# Fitting an antibody to a helical surface

The binder covers a mostly helical surface on a nuclear pore complex subunit from Bacteroidota, where exposed leucines and isoleucines lie among glutamates, lysines and small polar side chains. The sequence shown may be a single domain of that protein.

Target: MEALIIKETNDTPTITFDKENNRFEIKGKSLPENVNSFYEPVLKWLEQYFENPNPKTEFYFNLDYLNTASSKSMLSLLLILESAVTAGHKVEIIWQYLIDDEDMFDVGEEYSQIIKVPFKFESFESED

Starting antibody Fv: VH: QVQLVQSGGGLVKPGGSLRLSCAASGFTLSKDFMSWIRQAPGKGLEWVSDIFPAFGIIEYADFVKGRLTISRDNVKNSMYLHMNSLRVEDTAVYYCARGRGGDGVWGQGTLVTVSA VL: EIVMTQSPGTLSLSPGETATLSCRASQMIFSIFLAWYQQRRGQAPRLLIYGASNRTTDTPDRFRGSGSGTDFILTISRLEPEDFAVYYCQYSYNFRTTFGQGTKLEIK

Computed backbone of the complex, before any changes:
Amino acid sequence: MEALIIKETNDTPTITFDKENNRFEIKGKSLPENVNSFYEPVLKWLEQYFENPNPKTEFYFNLDYLNTASSKSMLSLLLILESAVTAGHKVEIIWQYLIDDEDMFDVGEEYSQIIKVPFKFESFESED
Amino acid sequence: QVQLVQSGGGLVKPGGSLRLSCAASGFTLSKDFMSWIRQAPGKGLEWVSDIFPAFGIIEYADFVKGRLTISRDNVKNSMYLHMNSLRVEDTAVYYCARGRGGDGVWGQGTLVTVSA
Amino acid sequence: EIVMTQSPGTLSLSPGETATLSCRASQMIFSIFLAWYQQRRGQAPRLLIYGASNRTTDTPDRFRGSGSGTDFILTISRLEPEDFAVYYCQYSYNFRTTFGQGTKLEIK
């Protein structure tokens, strides 16, 4: 299965979904002009992946910002992960956030309360 | 035990209003996906709306056109379907259900009859 | 807008037979959001199959969902009297939900 690699822009995150290297990461800011156009190929890739997933899949989310429209698309993505867990696949979410970023922590916590996928929360410090 | 108990239906004239109630027990309604689905007599299921537990998301079917709206009362662990400008074609049994698109527990249904 | 079309409208069979119910989407859909519901007479609907092929814990193994893309099938083997009901397929994706019009499975 070919990897999905999307380079970041000023208003879209880096996407790295790579089955062969078992790497699944979304990093950066999400405020695309057309949220559906940006995320539709991401969601389609995940549907195909979960037809024959790796034995364990760990998704890393390292977001700086997530606008309201992106929050809906992110929820759609997380619901695909939940459907995979319900189907018996081993999936885990690693939600990464700056230690001082209470807003991004709260976003992750809110998702974790409604999405039935195991969450791990990992804070990190800024390099200053 | 997880339950949804419905009330508030009845007979109303075209242009009228009703409020349907859906009370939850065994889970916290505001922390789950909830749905309204309707079924006209002798007809199939028709999705009305989903309410999402996050980000203020409430989605309505296109036919609703602002005539039906949802509210919640977290103290009473209940949700409500506010029905306005009712039409004869709105005659149906209205179900509330837990989950997105009703993939969990369903209430018993409440009949709404819109008749001149 | 995605339309879910079920066939046949009515299927008349006897207990012990095998029923095959079809659901077609108007365009390619994500099978993980495809579901099947059963509604017995006088009851609220209940979920049988989610993700096109996964049975709920309350669903007997004689119920089998299959398909992908635009074409989905519910197969019910060794029909029991309680299986004579109306069946709906459903697609729920991106904050929109659509039911098929239903297939009535009735006793011959």

Numbering runs sequentially along each chain, following no antibody scheme. Binder residues are marked heavy or light, and all others belong to the target. All structures and binding changes described here are computed, and none has been checked by experiment.

At the outset, the heavy chain covers target K72, L75, L79, E110, Y111 and I114. The light chain shares K72 and L75 and extends over L43, K44, E47, I80, S83 and T86. Each mutant is made from, and compared with, the best design so far, called the incumbent.

## 1. Heavy F33V

What happens when heavy F33V replaces a ring in CDR-H1 with a small branched side chain?

Prediction: The edit is predicted to diminish binding. The phenylalanine rests against target L75, whereas valine finds no lasting partner. Although still hydrophobic, valine is probably too short to reach the leucine. The starting design remains the incumbent.

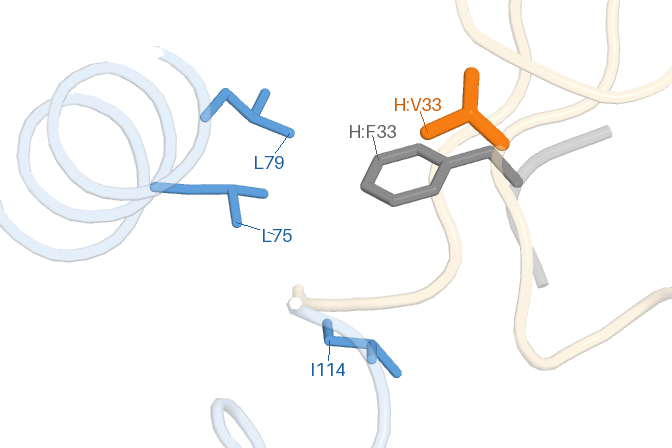
Heavy F33V is shown with the old side chain in gray, the new one in orange, and target L75, L79 and I114 in blue. These views use one predicted model apiece and draw its polar contacts as dashes; the text counts only contacts that most of the models share.

## 2. Heavy F55H and I57L

How does CDR-H2 respond to heavy F55H together with heavy I57L?

Prediction: This pair is predicted to diminish binding, and it is dropped. Leucine at heavy 57 meets target K72 as isoleucine does. Histidine at heavy 55 keeps the contact with E110 but loses Y111. A smaller, more polar ring may suit that tyrosine less well, though this mutant cannot separate the edits.

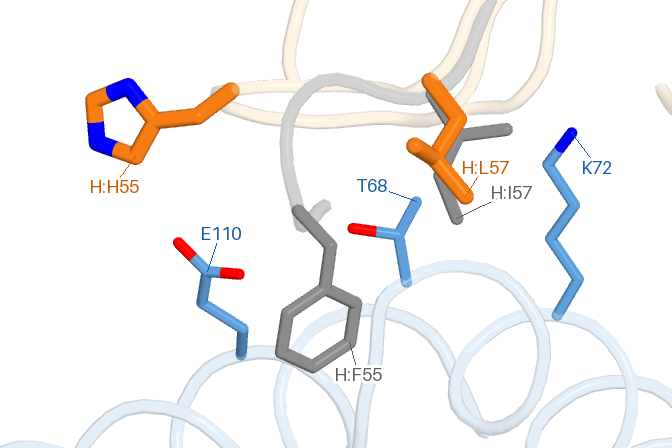
Heavy F55H and I57L appear with target T68, K72 and E110, the old binder overlaid on the new pose.

## 3. Light F33E and F95N

What if light F33E in CDR-L1 and light F95N in CDR-L3 exchange aromatic rings for polar groups?

Prediction: Together they are predicted to diminish binding sharply. In the incumbent, light F33 lies against target I80, and light F95 against K72 and L75. The mutant cannot be placed reliably on the target, so its contacts are unknown. Losing hydrophobic cover is a plausible cause, but neither edit can be singled out, and neither is kept.

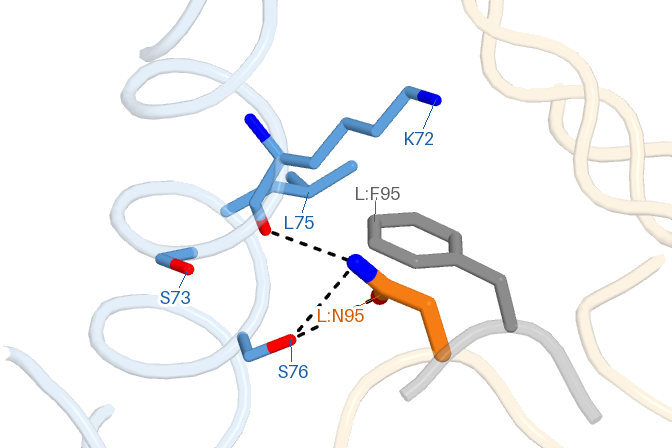
Light F95N is shown with target K72, S73, L75 and S76.

## 4. Light F30L

What does light F30L, from aromatic to aliphatic, do in CDR-L1?

Prediction: It is predicted to diminish binding, so the incumbent stands. Phenylalanine spans target L43, K44 and E47, while leucine meets E47 and E51. Other contacts shift too: light S31 loses its backbone hydrogen bond to E47, and light Y93 gains a hydrogen bond to that glutamate. The broad ring seems better able to cover L43 and the hydrocarbon stem of K44.

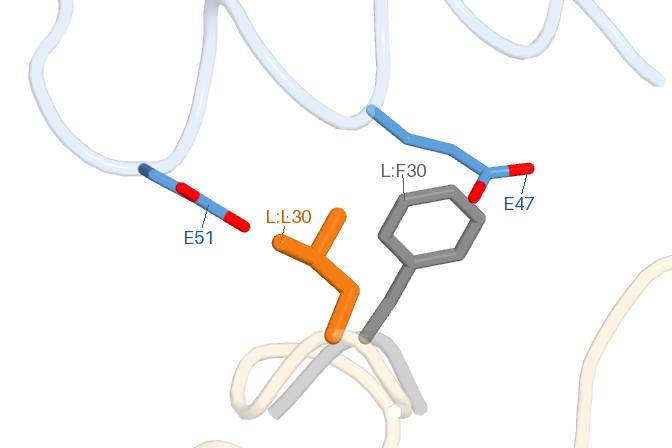
Light F30L appears with target E47 and E51, the old binder overlaid on the new pose.

## 5. Light N54I

Does it matter if light N54I makes CDR-L2 more hydrophobic?

Prediction: Binding is predicted to stay about the same. Asparagine only grazes target A87, and isoleucine makes no persistent contact. A hydrophobic group presumably offers little without a surface to bury it against. The edit is not carried forward.

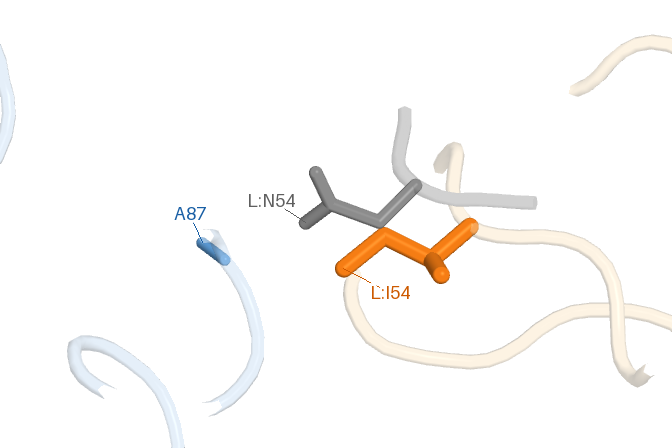
Light N54I is shown with target A87.

## 6. Light F33M

What follows when light F33M puts a flexible methionine into CDR-L1?

Prediction: The edit is predicted to leave binding essentially unchanged, and phenylalanine stays. Contact at this position moves from target I80 to S83, while the backbone hydrogen bond of light S31 switches from E47 to E51. The loop appears to find a comparable arrangement around another nonpolar side chain.

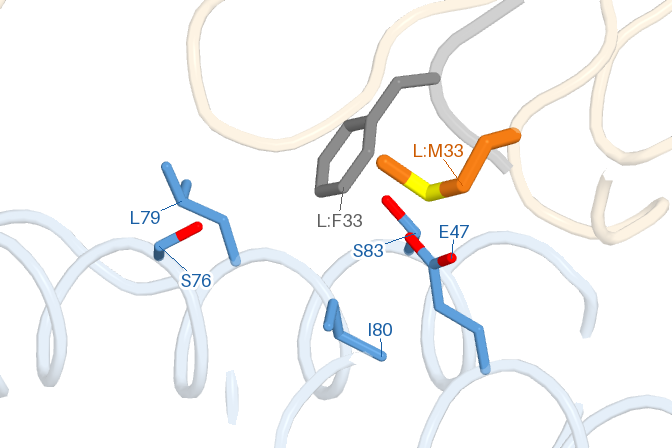
Light F33M is shown with target E47, S76, L79, I80 and S83.

## 7. Heavy F55H

How does heavy F55H fare as the only edit in CDR-H2?

Prediction: Alone, it is predicted to diminish binding greatly and is rejected. Phenylalanine lies against target E110 and Y111, but the histidine mutant yields no dependable bound arrangement. This suggests that the site favors a nonpolar ring. The contacts do not explain why the loss is milder when heavy I57L is also present.

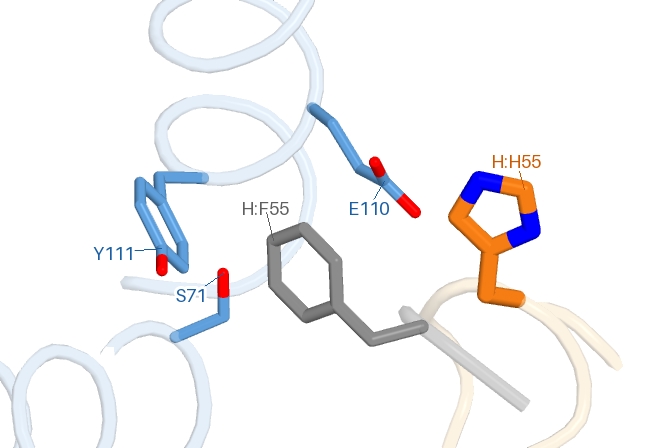
Heavy F55H is shown with target S71, E110 and Y111.

## 8. Light I29R and F30K

What comes of adding positive charge to CDR-L1 through light I29R and light F30K?

Prediction: The combination is predicted to diminish binding. At light 29, a faint touch on target E47 gives way to no stable contact. Lysine at light 30 meets E47 and forms a salt bridge with E51, but leaves L43 and K44. Light I32 and light F33 also lose I80. The new charge pairing may not repay the lost packing, and both edits are discarded.

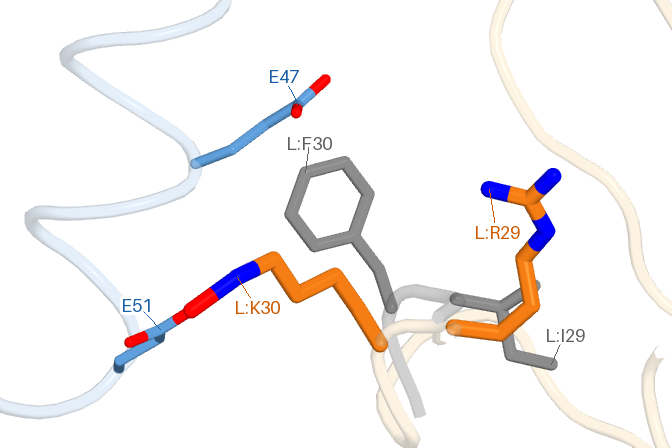
Light I29R and F30K appear with target E47 and E51, the old binder overlaid on the new pose.

## 9. Heavy G101R

What happens when heavy G101R puts a long, charged side chain into CDR-H3?

Prediction: This edit is predicted to boost binding greatly. Glycine has no regular partner, whereas arginine forms a salt bridge with target E82 and a hydrogen bond to the backbone of I114. Its reach and its guanidinium group, which donates hydrogen bonds in several directions, probably let it join the two. That apparently outweighs the nearby positive charge of K116 and the loss of contact between light F95 and L75. The mutant becomes the incumbent.

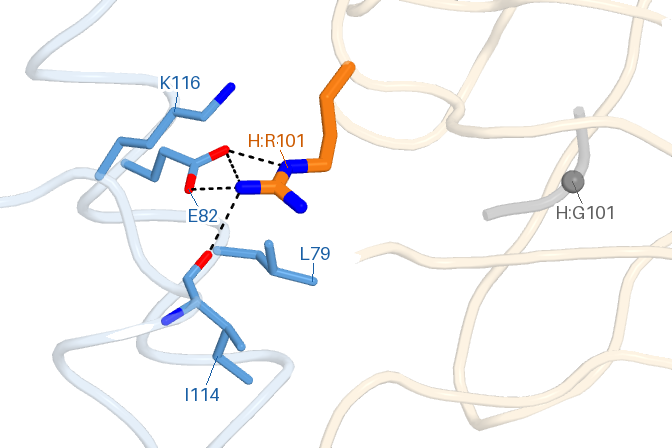
Heavy G101R appears with target L79, E82, I114 and K116, the old binder overlaid on the new pose.

## 10. Light F30I and Y50M

Where does light F30I in CDR-L1 lead when paired with the framework edit light Y50M?

Prediction: These edits are predicted to diminish binding, and neither is retained. Isoleucine holds target L43 and E47 but gives up E40 and K44, which the ring reaches in this incumbent. Methionine loses the tyrosine's contact with T86. Either reduction in coverage could be responsible.

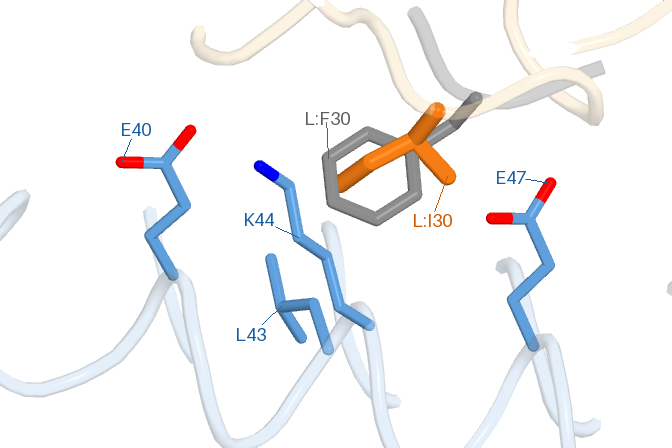
Light F30I is shown with target E40, L43, K44 and E47.

## 11. Heavy F52L

What is the effect of trading a ring for leucine in CDR-H2 with heavy F52L?

Prediction: The exchange is predicted to boost binding. Leucine keeps target L75 and adds I114. Around it, heavy F33 moves from L75 to I114, heavy P53 releases I114, and heavy K31 gains packing and a hydrogen bond with Q113. The smaller side chain may let the neighboring loops settle more snugly. The new incumbent carries heavy F52L and G101R.

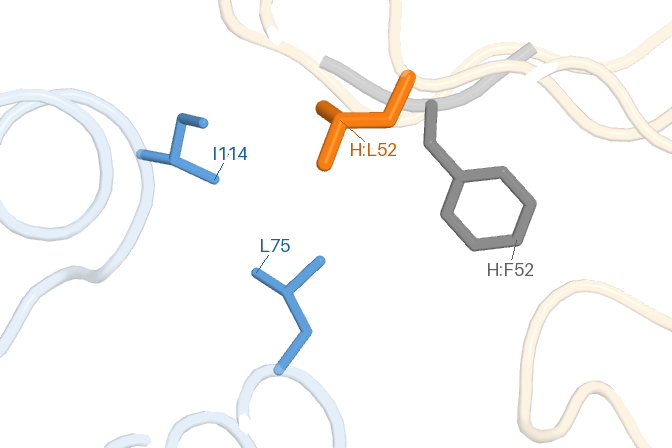
Heavy F52L is shown with target L75 and I114.

## 12. Light T97S

Does removing a methyl group from CDR-L3 with light T97S make a difference?

Prediction: No appreciable change in binding is predicted. Neither threonine nor serine engages the target consistently, so the methyl group probably contributes little to the interface. The incumbent keeps its threonine.

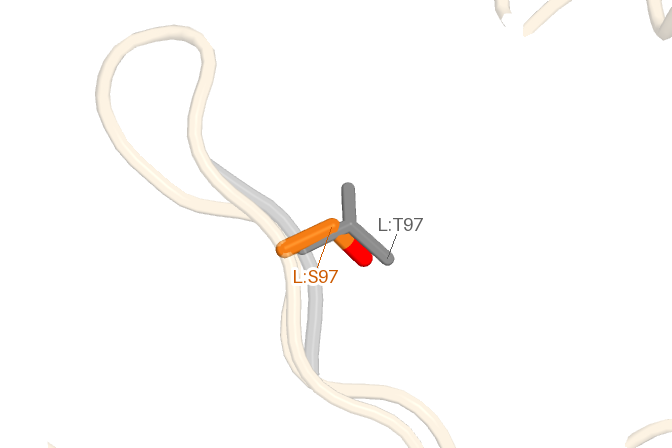
Light T97S is shown with no target residue close enough to draw.

## 13. Heavy R101K and light F30Y

How do heavy R101K in CDR-H3 and light F30Y in CDR-L1 perform together?

Prediction: Though conservative, the pair is predicted to diminish binding. Lysine merely brushes target E82 and T86, without arginine's salt bridge or its bond to the I114 backbone, although heavy R100 now pairs with E82. Tyrosine keeps L43 and K44 but loses E47. Preserving charge or aromaticity may be insufficient when geometry changes. Each edit's share is unknown, and both are dropped.

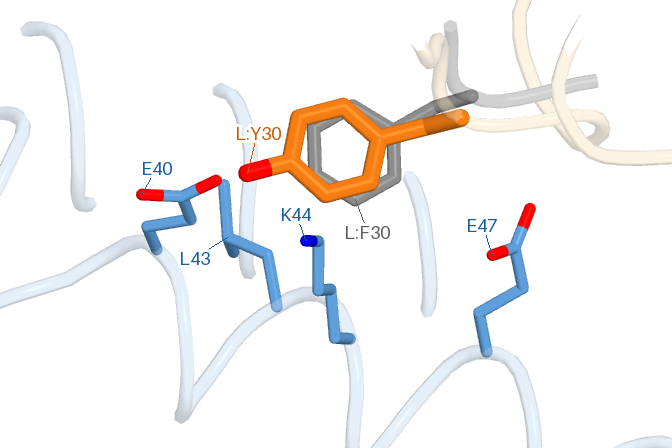
Light F30Y is shown with target E40, L43, K44 and E47.

## 14. Heavy D32N

What if heavy D32N removes a negative charge from CDR-H1?

Prediction: Neutralizing this position is predicted to diminish binding, so aspartate stays. Neither side chain has a lasting contact with the target. Elsewhere, heavy L52 loses target L75 while heavy R101 gains packing against E82. An indirect effect on loop shape is possible, but the contacts give no clear explanation.

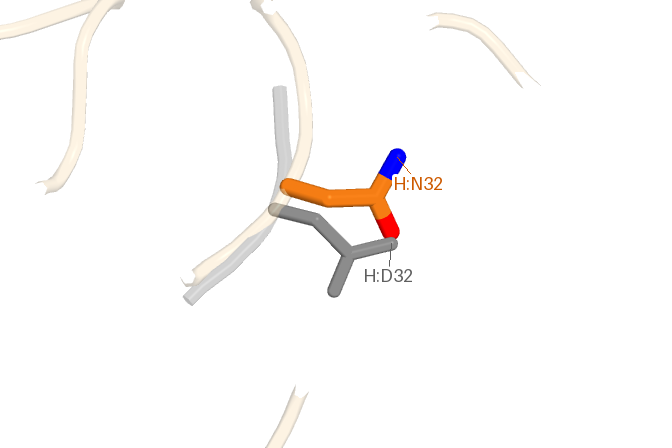
Heavy D32N is shown with no target residue near enough to include.

## 15. Heavy R100A and light I32V

What results from shortening side chains with heavy R100A in CDR-H3 and light I32V in CDR-L1?

Prediction: The two edits are predicted to boost binding, and both enter the incumbent. By this stage heavy R100 has no stable target contact, and alanine has none either. Valine at light 32 keeps target S83 and releases I80, which light F33 picks up. Heavy R98 no longer sits close to the like charge of K116, although heavy D103 loses its salt bridge to that lysine. Reduced repulsion or easier packing could contribute, and neither edit can take the credit alone.

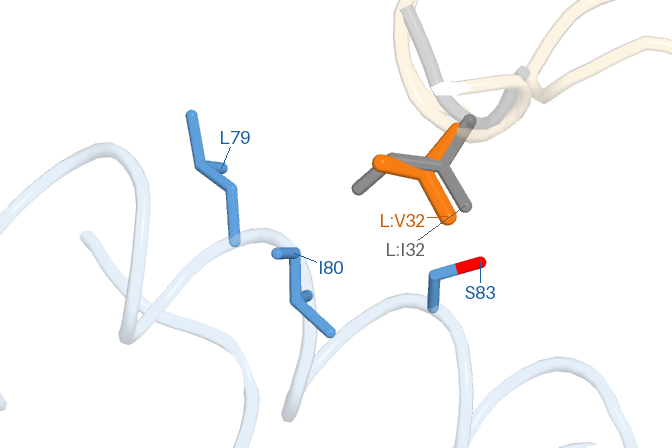
Light I32V is shown with target L79, I80 and S83.

## 16. Light S31R

What does an arginine in CDR-L1, introduced by light S31R, do to binding?

Prediction: Binding is predicted to hold roughly level. The backbone hydrogen bond to target E47 persists, and arginine also leans on that glutamate without forming a salt bridge. The useful interaction here seems to depend little on the side chain. Serine is retained.

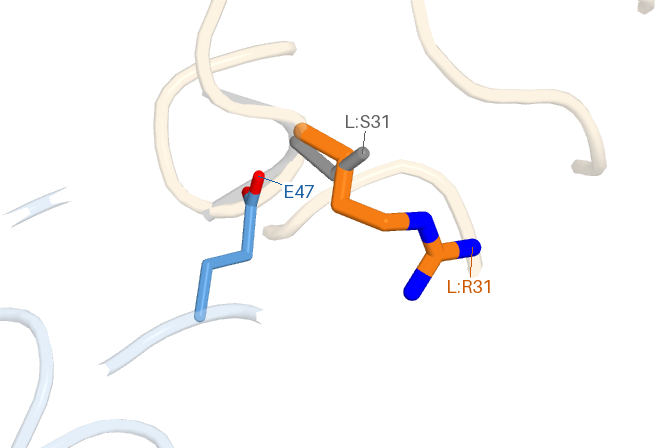
Light S31R is shown with target E47.

## 17. Light N54V

How does light N54V, a small branched replacement in CDR-L2, compare with the incumbent?

Prediction: The edit is predicted to have little effect on binding and is not adopted. Asparagine's glancing contact, now with target S83, disappears with valine. Heavy K31 gains a salt bridge to E110 without evident benefit. As with isoleucine, the position seems too peripheral to matter much.

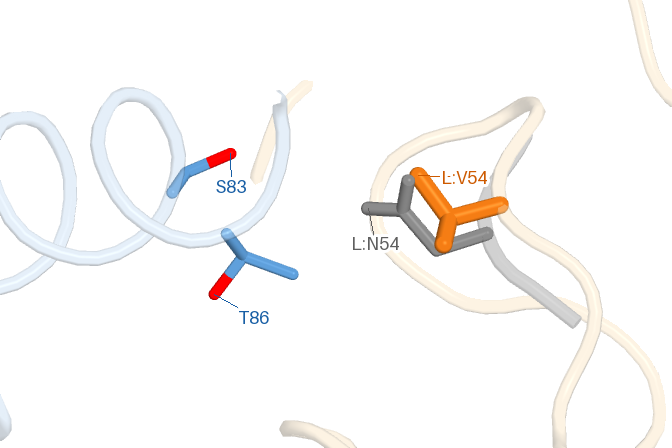
Light N54V is shown with target S83 and T86.

## The resulting design

The best design overall is mutant 15, which carries heavy F52L, R100A and G101R with light I32V. This combination is predicted to boost binding greatly over the start, and its interface is modeled with confidence.

Final Fv: VH: QVQLVQSGGGLVKPGGSLRLSCAASGFTLSKDFMSWIRQAPGKGLEWVSDILPAFGIIEYADFVKGRLTISRDNVKNSMYLHMNSLRVEDTAVYYCARGARGDGVWGQGTLVTVSA VL: EIVMTQSPGTLSLSPGETATLSCRASQMIFSVFLAWYQQRRGQAPRLLIYGASNRTTDTPDRFRGSGSGTDFILTISRLEPEDFAVYYCQYSYNFRTTFGQGTKLEIK

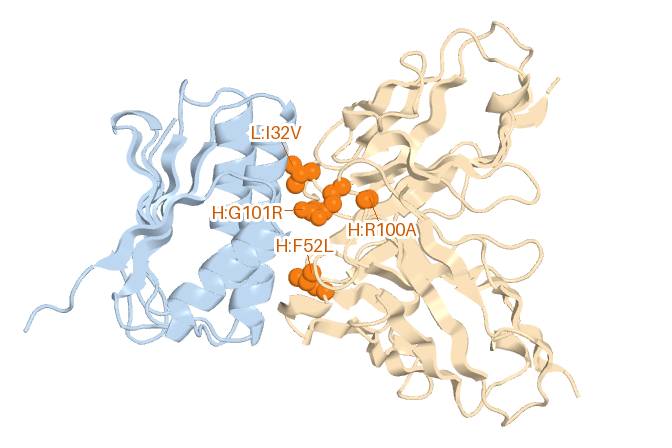
The whole final complex shows the target in pale blue and the binder in pale orange, with side chains that differ from the start as orange spheres.

## What does this target want from a binder?

The predictions favor nonpolar cover sized to each site. That means phenylalanine at heavy 33 against target L79 and I114, at heavy 55 against E110, Y111 and I114, and at light 30 across L43, K44 and E47. At heavy 52, against L75 and I114, leucine is preferred to phenylalanine. Light 33 accepts phenylalanine or methionine. Light F95 and light Y50 also line the interface, though their replacements are tested only alongside other edits.

Among polar groups, the clearest modeled gain comes from arginine at heavy 101, linking target E82 to the I114 backbone. Heavy D32 is worth keeping despite its lack of direct contact, and the shorter heavy A100 and light V32 are favored as a pair. The edits tried at light 31, 54 and 97 offer little.

The predictions argue against shrinking heavy F33 or light F30, putting histidine at heavy 55, or making light 33 and 95 polar together. They also advise caution about gaining a salt bridge at the expense of existing hydrophobic packing.